Q: The target is a response regulatory domain-containing protein from Pseudomonas: MKPRSLDIQRQILVLEDDPRQRELLTEILTEQGLNVVAVASSDDALAHMDTRGSDTKLVIADVNVPGMLDGLAFAQLAAASWPTVPFIIISGYIDQDLAILPRRAAFLPKPWGVDDLCQLVENLLPRR

The starting binder is a nanobody: QVQLQESGGGLVQPGGSLRLSCAASGDTSNVYFYGWYRQAPGHQRELVAVKARYIPPGYTESVKGRFTISRDNARKMVYLQMNSLKPEDTAVYYCNARSRDYSSSSRRLSFYWGQGTQVTVSS

Backbone model:
Amino acid sequence: MKPRSLDIQRQILVLEDDPRQRELLTEILTEQGLNVVAVASSDDALAHMDTRGSDTKLVIADVNVPGMLDGLAFAQLAAASWPTVPFIIISGYIDQDLAILPRRAAFLPKPWGVDDLCQLVENLLPRR
Amino acid sequence: QVQLQESGGGLVQPGGSLRLSCAASGDTSNVYFYGWYRQAPGHQRELVAVKARYIPPGYTESVKGRFTISRDNARKMVYLQMNSLKPEDTAVYYCNARSRDYSSSSRRLSFYWGQGTQVTVSS
Repeated sequence: MKPRSLDIQRQILVLEDDPRQRELLTEILTEQGLNVVAVASSDDALAHMDTRGSDTKLVIADVNVPGMLDGLAFAQLAAASWPTVPFIIISGYIDQDLAILPRRAAFLPKPWGVDDLCQLVENLLPRR
Repeated sequence: QVQLQESGGGLVQPGGSLRLSCAASGDTSNVYFYGWYRQAPGHQRELVAVKARYIPPGYTESVKGRFTISRDNARKMVYLQMNSLKPEDTAVYYCNARSRDYSSSSRRLSFYWGQGTQVTVSS
């Protein structure tokens, strides 16, 4: 199979502090042919977007992560600077503020299934 | 707990300016985020501007260059300076603050809202 440069170069930012969930997300997305950058804190996620935001095609963020921002606050701030970047917000709890997602975003409640994750990625990831 | 009270809304002609204020009270020591949101009739509440401690502010595209969020930590105030107002900016504007709840085993996030202040842009 010839590598498809757009699919291989489609960079996904993953913000997840649990190393097992971070590894699982990375494995699932890599098996889909996506280029994953995974970070464990909102501070590192912001630094990534500051330097590589134009390369980032999708962000997947757990809400409860360490750093100066929760993952939803990070996503709202990043979406203000990169309005065309879609977001998947992963959370184990639901309230009024989770209904106020970035404009191009979807909510993925915990526990999440591989099929549900992959479907959201397919729906939100920009076509080539 | 954190309590928020907005003020400064009103009726203004297109091209005019308003400054919204949000007074925060209570235990603000764990607040890491302030935001301004707005809701027009028949629409969902949407982000306008965000300010987190030590991070440059963010704005929704429709207000960039016209609105400025700022914070006065000494007075526990958050402001939204709104310039070059348009009829499309007509909405109820809400202040939002976020803290981490260290008193719970889950360390859940706590989200606080003001009651809102009406901004009407009409000739």

How does it sit?

A: The structures here are generated by a model, and every binding effect is predicted from them rather than measured. Numbering runs sequentially along each chain. The binder's CDR1 and CDR2 cover the target's Leu46, Met68, Leu69, Ala73 and Leu77, and its framework rests against the target's Gln76 and Ile100. From CDR3, Arg98 forms a salt bridge with target Asp70, and Arg100 hydrogen-bonds to the backbone of target Val65.

Q: We call the best design so far the parent. Take arginine in place of Ile55, which packs on the target's Leu46 and Leu69, and leucine in place of Gly58, which grazes its Leu77 and Ala80. Does this mutant gain or lose affinity?

A: It gains predicted affinity and becomes the parent. The pose shifts, Arg55 forms a salt bridge with target Asp43 and leans on Met68, and Leu58 packs on the target's Met68, Leu69 and Leu77. Pairing charges and covering a hydrophobic patch could both help, but their shares can't be separated.

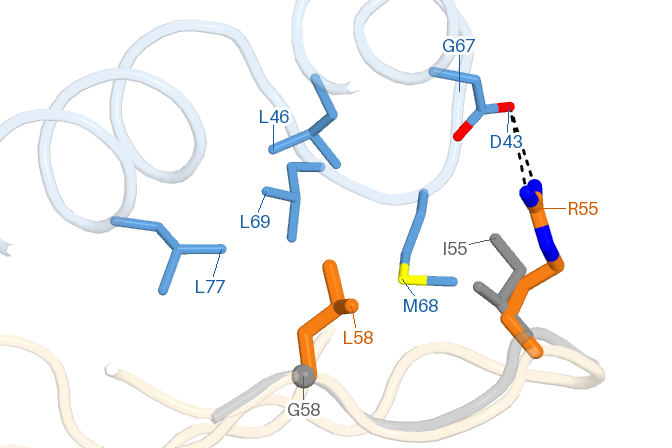
Arg55 and Leu58 near target Asp43, Met68, Leu69 and Leu77, with the old binder laid onto the new pose, old side chains gray, new ones orange and target residues blue. The close-ups each come from a single predicted structure, whose polar contacts are dashed; a bond that most other predictions lack is treated as absent in the text.

Q: With glycine in place of Tyr59, which only brushes target Leu77, is binding tighter or looser?

A: Looser, as modelled, so the parent stays. Gly59 has no steady target contact, the pose shifts, and the binder's Gln44 loses its hydrogen bond to the backbone of target Leu101. Perhaps tyrosine supports the shape of CDR2.

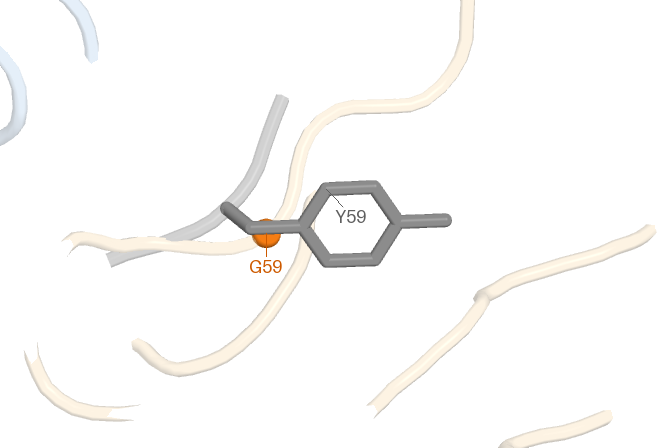
Glycine in place of Tyr59, with the old binder laid onto the new pose and no target residue close enough to draw.

Q: Consider methionine in place of Phe33, which packs on target Ala73, and tyrosine in place of Leu109, which packs on target Val63 and Asp70. Do they improve or spoil binding?

A: They are predicted to spoil it, and neither is kept. Tyr109 hydrogen-bonds to the target's Asn64 and, backbone to backbone, its Tyr93, but leaves Asp70. Met33 only skims the surface. Lost ring packing may outweigh the new bonds, though either substitution could be responsible.

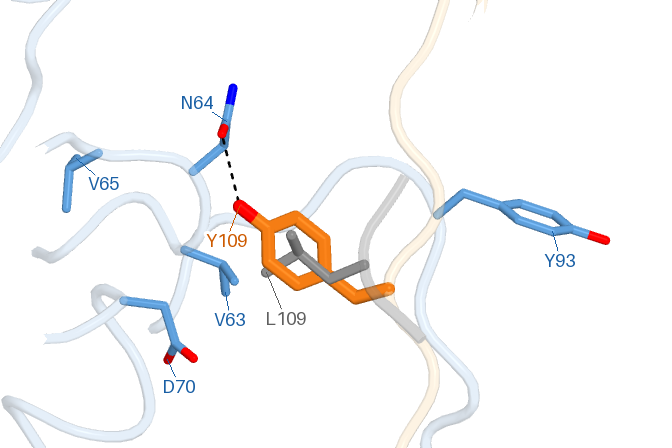
Tyrosine in place of Leu109, beside target Val63, Asn64, Asp70 and Tyr93.

Q: Tyr32 packs on target Asp70 and hydrogen-bonds to it. Does phenylalanine in its place strengthen or weaken binding?

A: It is predicted to strengthen it, and this mutant becomes the parent. Phe32 gives up the hydrogen bond and only lightly touches the target's Met68, Leu69 and Asp70. Elsewhere, the binder's Leu47 gains target Ala73, and Arg100 trades its bond to target Asn64 for one to the Gly67 backbone. Removing the hydroxyl may let the wider interface settle.

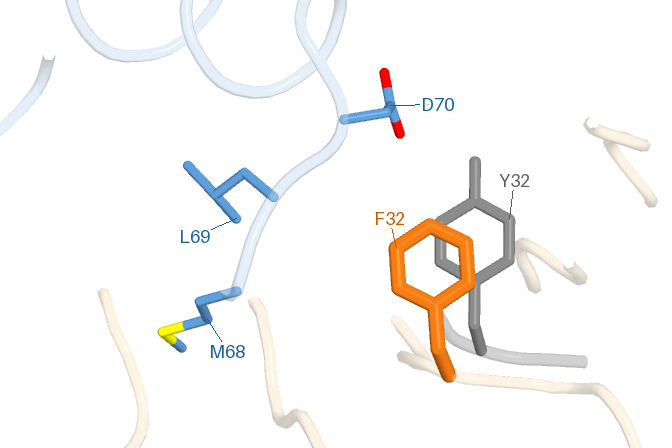
Phenylalanine in place of Tyr32, beside target Met68, Leu69 and Asp70.

Q: Arg100 now bonds to the backbone of target Val65 and Gly67, while Tyr59 barely reaches target Leu77. With tryptophan in place of Arg100 and arginine in place of Tyr59, is affinity gained or lost?

A: Much predicted affinity is lost, so the parent stands. Trp100 packs on target Asn64 and Asp70 without those backbone bonds, and Arg59 finds no steady partner. Arginine's hydrogen-bond donors probably suit this target loop better, but replacing Tyr59 may cost something too.

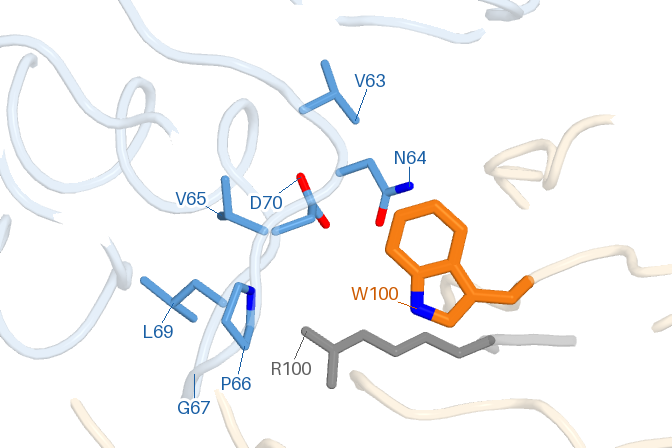
Tryptophan in place of Arg100, beside target Asn64, Val65, Gly67 and Asp70.

Q: Take tyrosine back in place of Phe32, which skims the target's Met68, Leu69 and Asp70, and isoleucine in place of Leu58, which packs on its Met68, Leu69 and Leu77. Tighter or looser?

A: Looser in the prediction, and both are dropped. Tyr32 regains its bond to target Asp70, while Ile58 holds target Met68 and Leu69 but misses Leu77. Tyrosine has already fared less well here, so isoleucine's different branching isn't necessarily to blame.

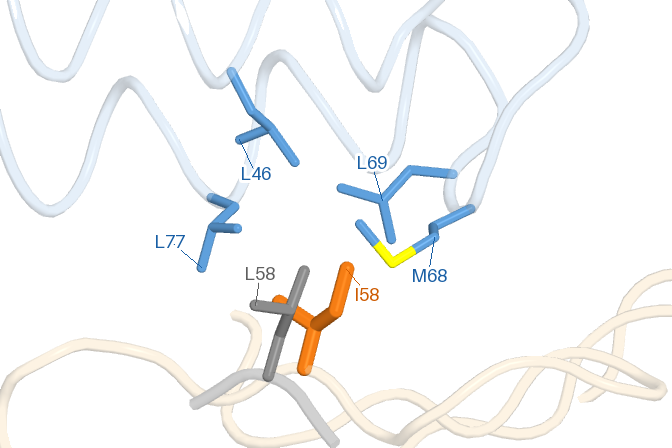
Isoleucine in place of Leu58, beside target Leu46, Met68, Leu69 and Leu77.

Q: What about glutamine in place of Pro57, which grazes target Met68, and tyrosine in place of Phe111, which packs on target Leu72 and Asp97? Is binding improved or spoiled?

A: Badly spoiled, by prediction, leaving the parent unchanged. Gln57 makes no lasting contact, and Tyr111 keeps target Asp97 but loses Leu72. The hydroxyl may displace the ring, or CDR2 may miss proline's stiffness.

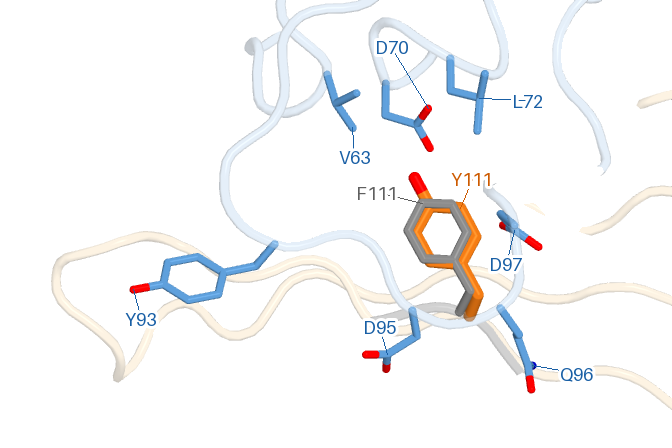
Tyrosine in place of Phe111, beside target Leu72, Tyr93 and Asp97.

Q: Does leucine in place of Phe111, that ring on target Leu72 and Asp97, strengthen or weaken binding by itself?

A: It is expected to weaken it, so phenylalanine stays. Leu111 packs instead on the target's Ile94, Leu98 and Ala99. These are hydrophobic partners, but apparently no substitute for a ring against Leu72.

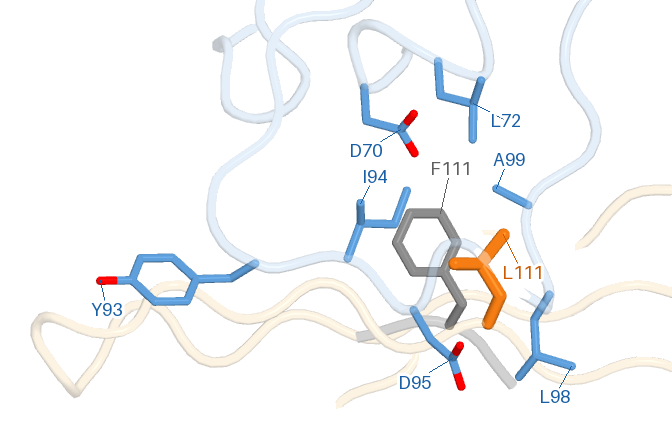
Leucine in place of Phe111, beside target Leu72, Ile94, Leu98 and Ala99.

Q: Take asparagine in place of Tyr59, at the edge of target Leu77, and lysine in place of Arg100, which bonds to the target's Val65 and Gly67 backbone. A gain or a loss?

A: A large predicted loss, and neither is kept. Asn59 still brushes target Leu77, and Lys100 bonds to target Val65 but not Gly67. Lysine keeps the charge, yet probably can't span the loop like arginine's forked tip. Again, the substitution at 59 may share the cost.

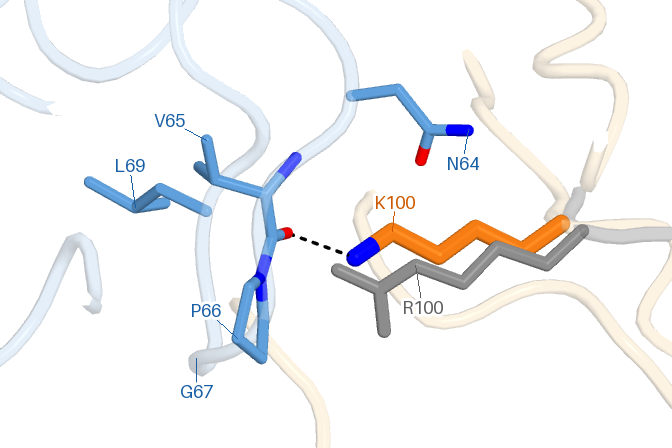
Lysine in place of Arg100, beside target Val65, Pro66 and Gly67.

Q: Leu58 covers the target's Met68, Leu69 and Leu77, and Phe111 its Leu72 and Asp97. With alanine in place of Leu58 and leucine in place of Phe111, is binding tighter or looser?

A: Far looser, as computed, so the parent holds. The pose shifts, Ala58 merely grazes target Leu77, Ala80 and Ser81, and Leu111 rests on target Leu98. The drop exceeds that with Leu111 alone, suggesting alanine is too small for the hydrophobic patch.

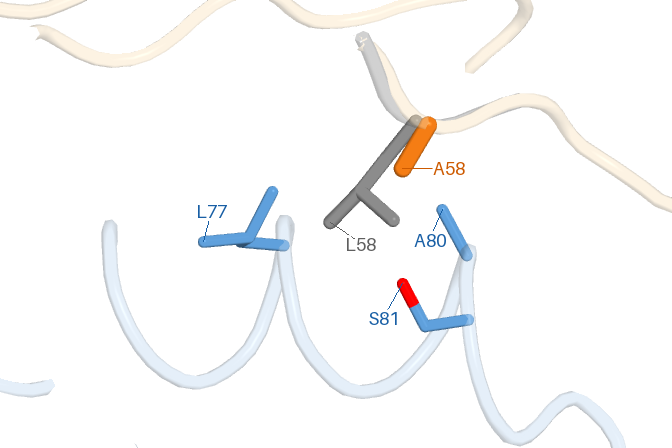
Alanine in place of Leu58, near target Leu77, Ala80 and Ser81, with the old binder laid onto the new pose.

Q: Does valine in place of Leu109, which packs on target Asp70, improve or spoil binding?

A: It seems to do neither in the prediction, and leucine stays. Val109 packs on target Asn64 and Asp70 and bonds to Asn64 through its backbone, while the binder's Arg107 loses a similar bond. The changes may roughly cancel.

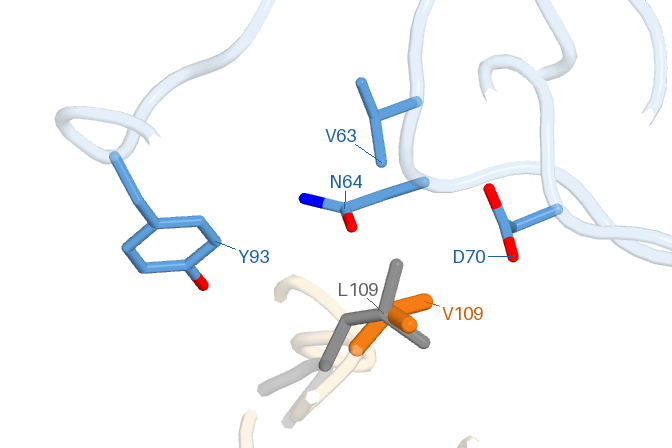
Valine in place of Leu109, beside target Val63, Asn64 and Asp70.

Q: Arg98 makes the salt bridge with target Asp70. Does isoleucine in its place strengthen or weaken binding?

A: It is predicted to weaken it greatly and is not kept. No reliable pose emerges, so the new contacts are unknown. Presumably target Asp70 needs a positive partner when the binder covers it.

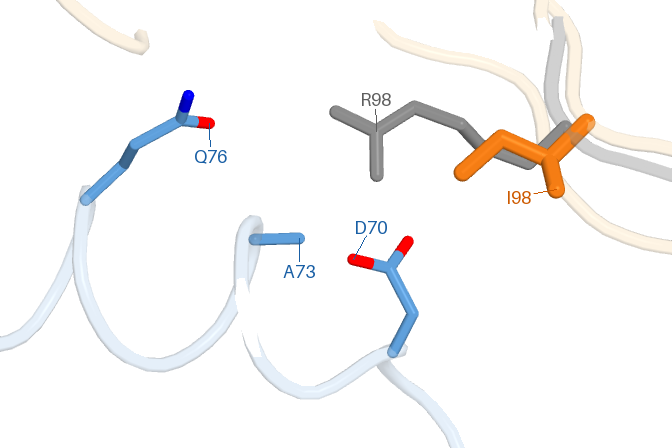
Isoleucine in place of Arg98, laid onto the parent's pose near target Asp70, Ala73 and Gln76.

Q: With phenylalanine in place of Leu109, which rests on target Asp70, is affinity gained or lost?

A: Predicted affinity is lost, and the parent remains. Phe109 packs on target Val63 and Asp70, but the binder's Leu47 comes off target Ala73 and Leu77. The bulkier ring may unsettle the framework's fit.

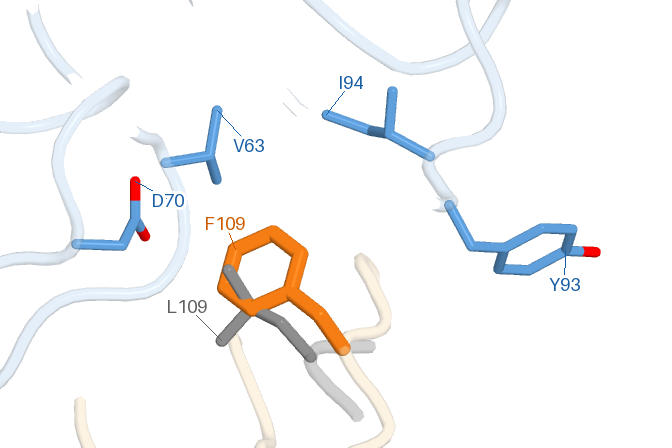
Phenylalanine in place of Leu109, beside target Val63, Asp70 and Tyr93.

Q: Ser105, in CDR3, has no steady target contact. With glycine in its place, is binding tighter or looser?

A: Tighter, as modelled, making this the parent. Gly105 has no steady contact either, but the binder's Arg107 gains a hydrogen bond to target Asn64, and Phe32 now packs on target Met68 and Leu69. Glycine may permit a more favorable bend in the loop, though contacts alone don't establish that.

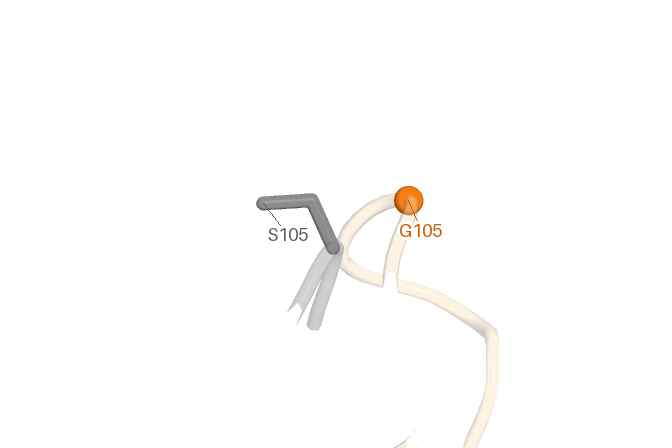
Glycine in place of Ser105, with no target residue close enough to draw.

Q: In this parent, Phe111 packs on target Leu72. Does leucine in its place improve or spoil binding?

A: It is predicted to spoil it severely, so Phe111 stays. Leu111 moves to target Ile94 and Leu98, while the binder's Phe32 loses target Met68 and Leu69, and Leu47 loses target Ala73. The ring seems to help position the whole interface.

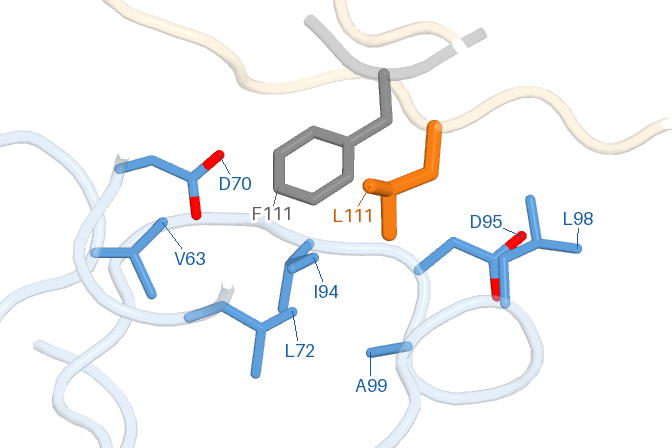
Leucine in place of Phe111, beside target Leu72, Ile94 and Leu98.

Q: Leu109 now packs on the target's Val63, Asn64 and Asp70. Does valine in its place strengthen or weaken binding?

A: This time it is predicted to weaken it, and is set aside. Val109 misses target Val63, and the binder's Arg107 loses target Val65. Leucine's extra reach probably matters more now that it has Val63 to pack on.

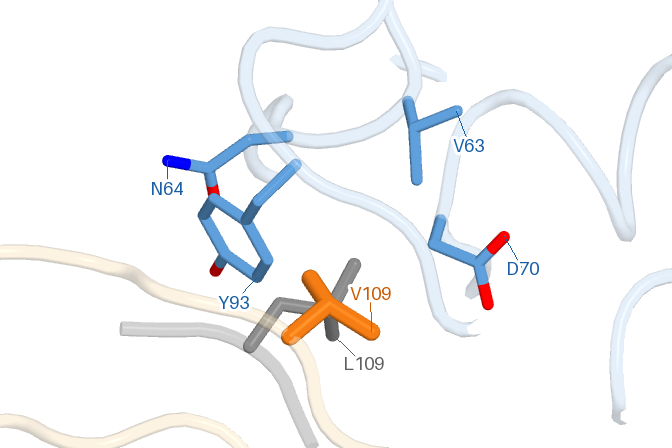
Valine in place of Leu109, near target Val63, Asn64, Asp70 and Tyr93.

Q: Combine valine in place of Leu109, on target Val63, Asn64 and Asp70, with leucine in place of Phe111, on target Leu72. A gain or a loss?

A: A large loss of computed affinity, so the parent stands. Val109 packs on target Val63 and Asp70, Leu111 hardly reaches target Ile100, and Phe32 again leaves target Met68 and Leu69. Each substitution is unfavorable alone on this parent, and neither appears to compensate for the other.

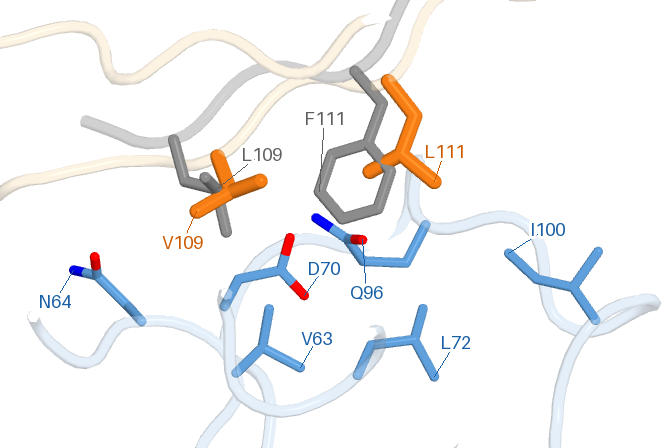
Valine in place of Leu109 and leucine in place of Phe111, near target Val63, Asp70, Leu72 and Ile100.

Q: Take aspartate in place of Tyr54, which now lacks steady target contact, with leucine in place of Phe111, the partner of target Leu72. Tighter or looser?

A: Looser, by prediction, and neither is kept. Asp54 has no steady contact, and Leu111 packs on target Ile94 instead of Leu72. The drop is smaller than with Leu111 alone on this parent, which the contacts don't explain.

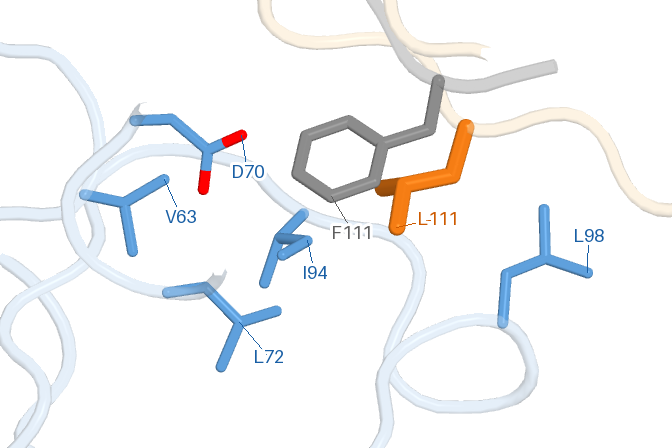
Leucine in place of Phe111, beside target Val63, Leu72, Ile94 and Leu98.

Q: Which design is best overall?

A: The one carrying Phe32, Arg55, Leu58 and Gly105. It has a confidently modelled interface and is predicted to bind far better than the start: QVQLQESGGGLVQPGGSLRLSCAASGDTSNVFFYGWYRQAPGHQRELVAVKARYRPPLYTESVKGRFTISRDNARKMVYLQMNSLKPEDTAVYYCNARSRDYSSGSRRLSFYWGQGTQVTVSS

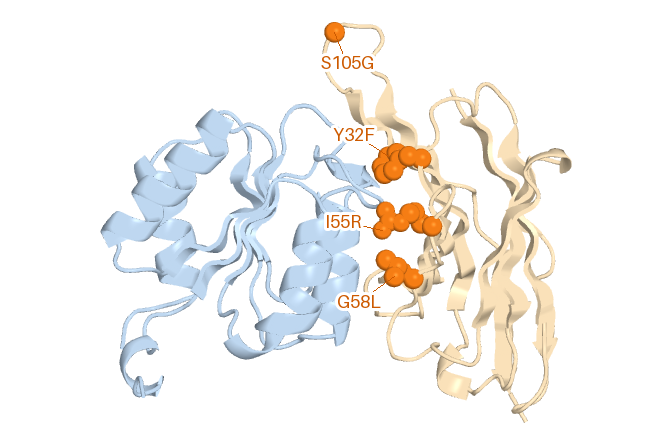
The whole final complex, with the target pale blue, the binder pale orange and side chains that differ from the start as orange spheres.

Q: What does this target want from a binder?

A: The predictions favor hydrophobic cover for the target's Met68, Leu69, Ala73 and Leu77, supplied by the binder's Phe32, Phe33, Leu47 and Leu58. They also favor phenylalanine at 111 against target Leu72, and a medium-sized leucine at 109 against target Val63, Asn64 and Asp70. The framework's Tyr37, Gln44, Arg45 and Trp113 gather around target Ile100, though none is varied here.

Arginines serve the polar parts. The binder's Arg98 pairs with target Asp70, Arg55 with target Asp43, and Arg107 with target Asp17 and Asn64, while Arg100 bonds to the backbone of the target's Val65 to Leu69 loop. Of these, only Arg98 is tested alone. Away from direct contact, the predictions favor glycine at 105 and keeping Tyr59.

They disfavor isoleucine at 98, leucine at 111, a ring at 109 and a hydroxyl at 32. Shrinking Leu58 or replacing Arg100 also looks costly, though that evidence comes from paired substitutions.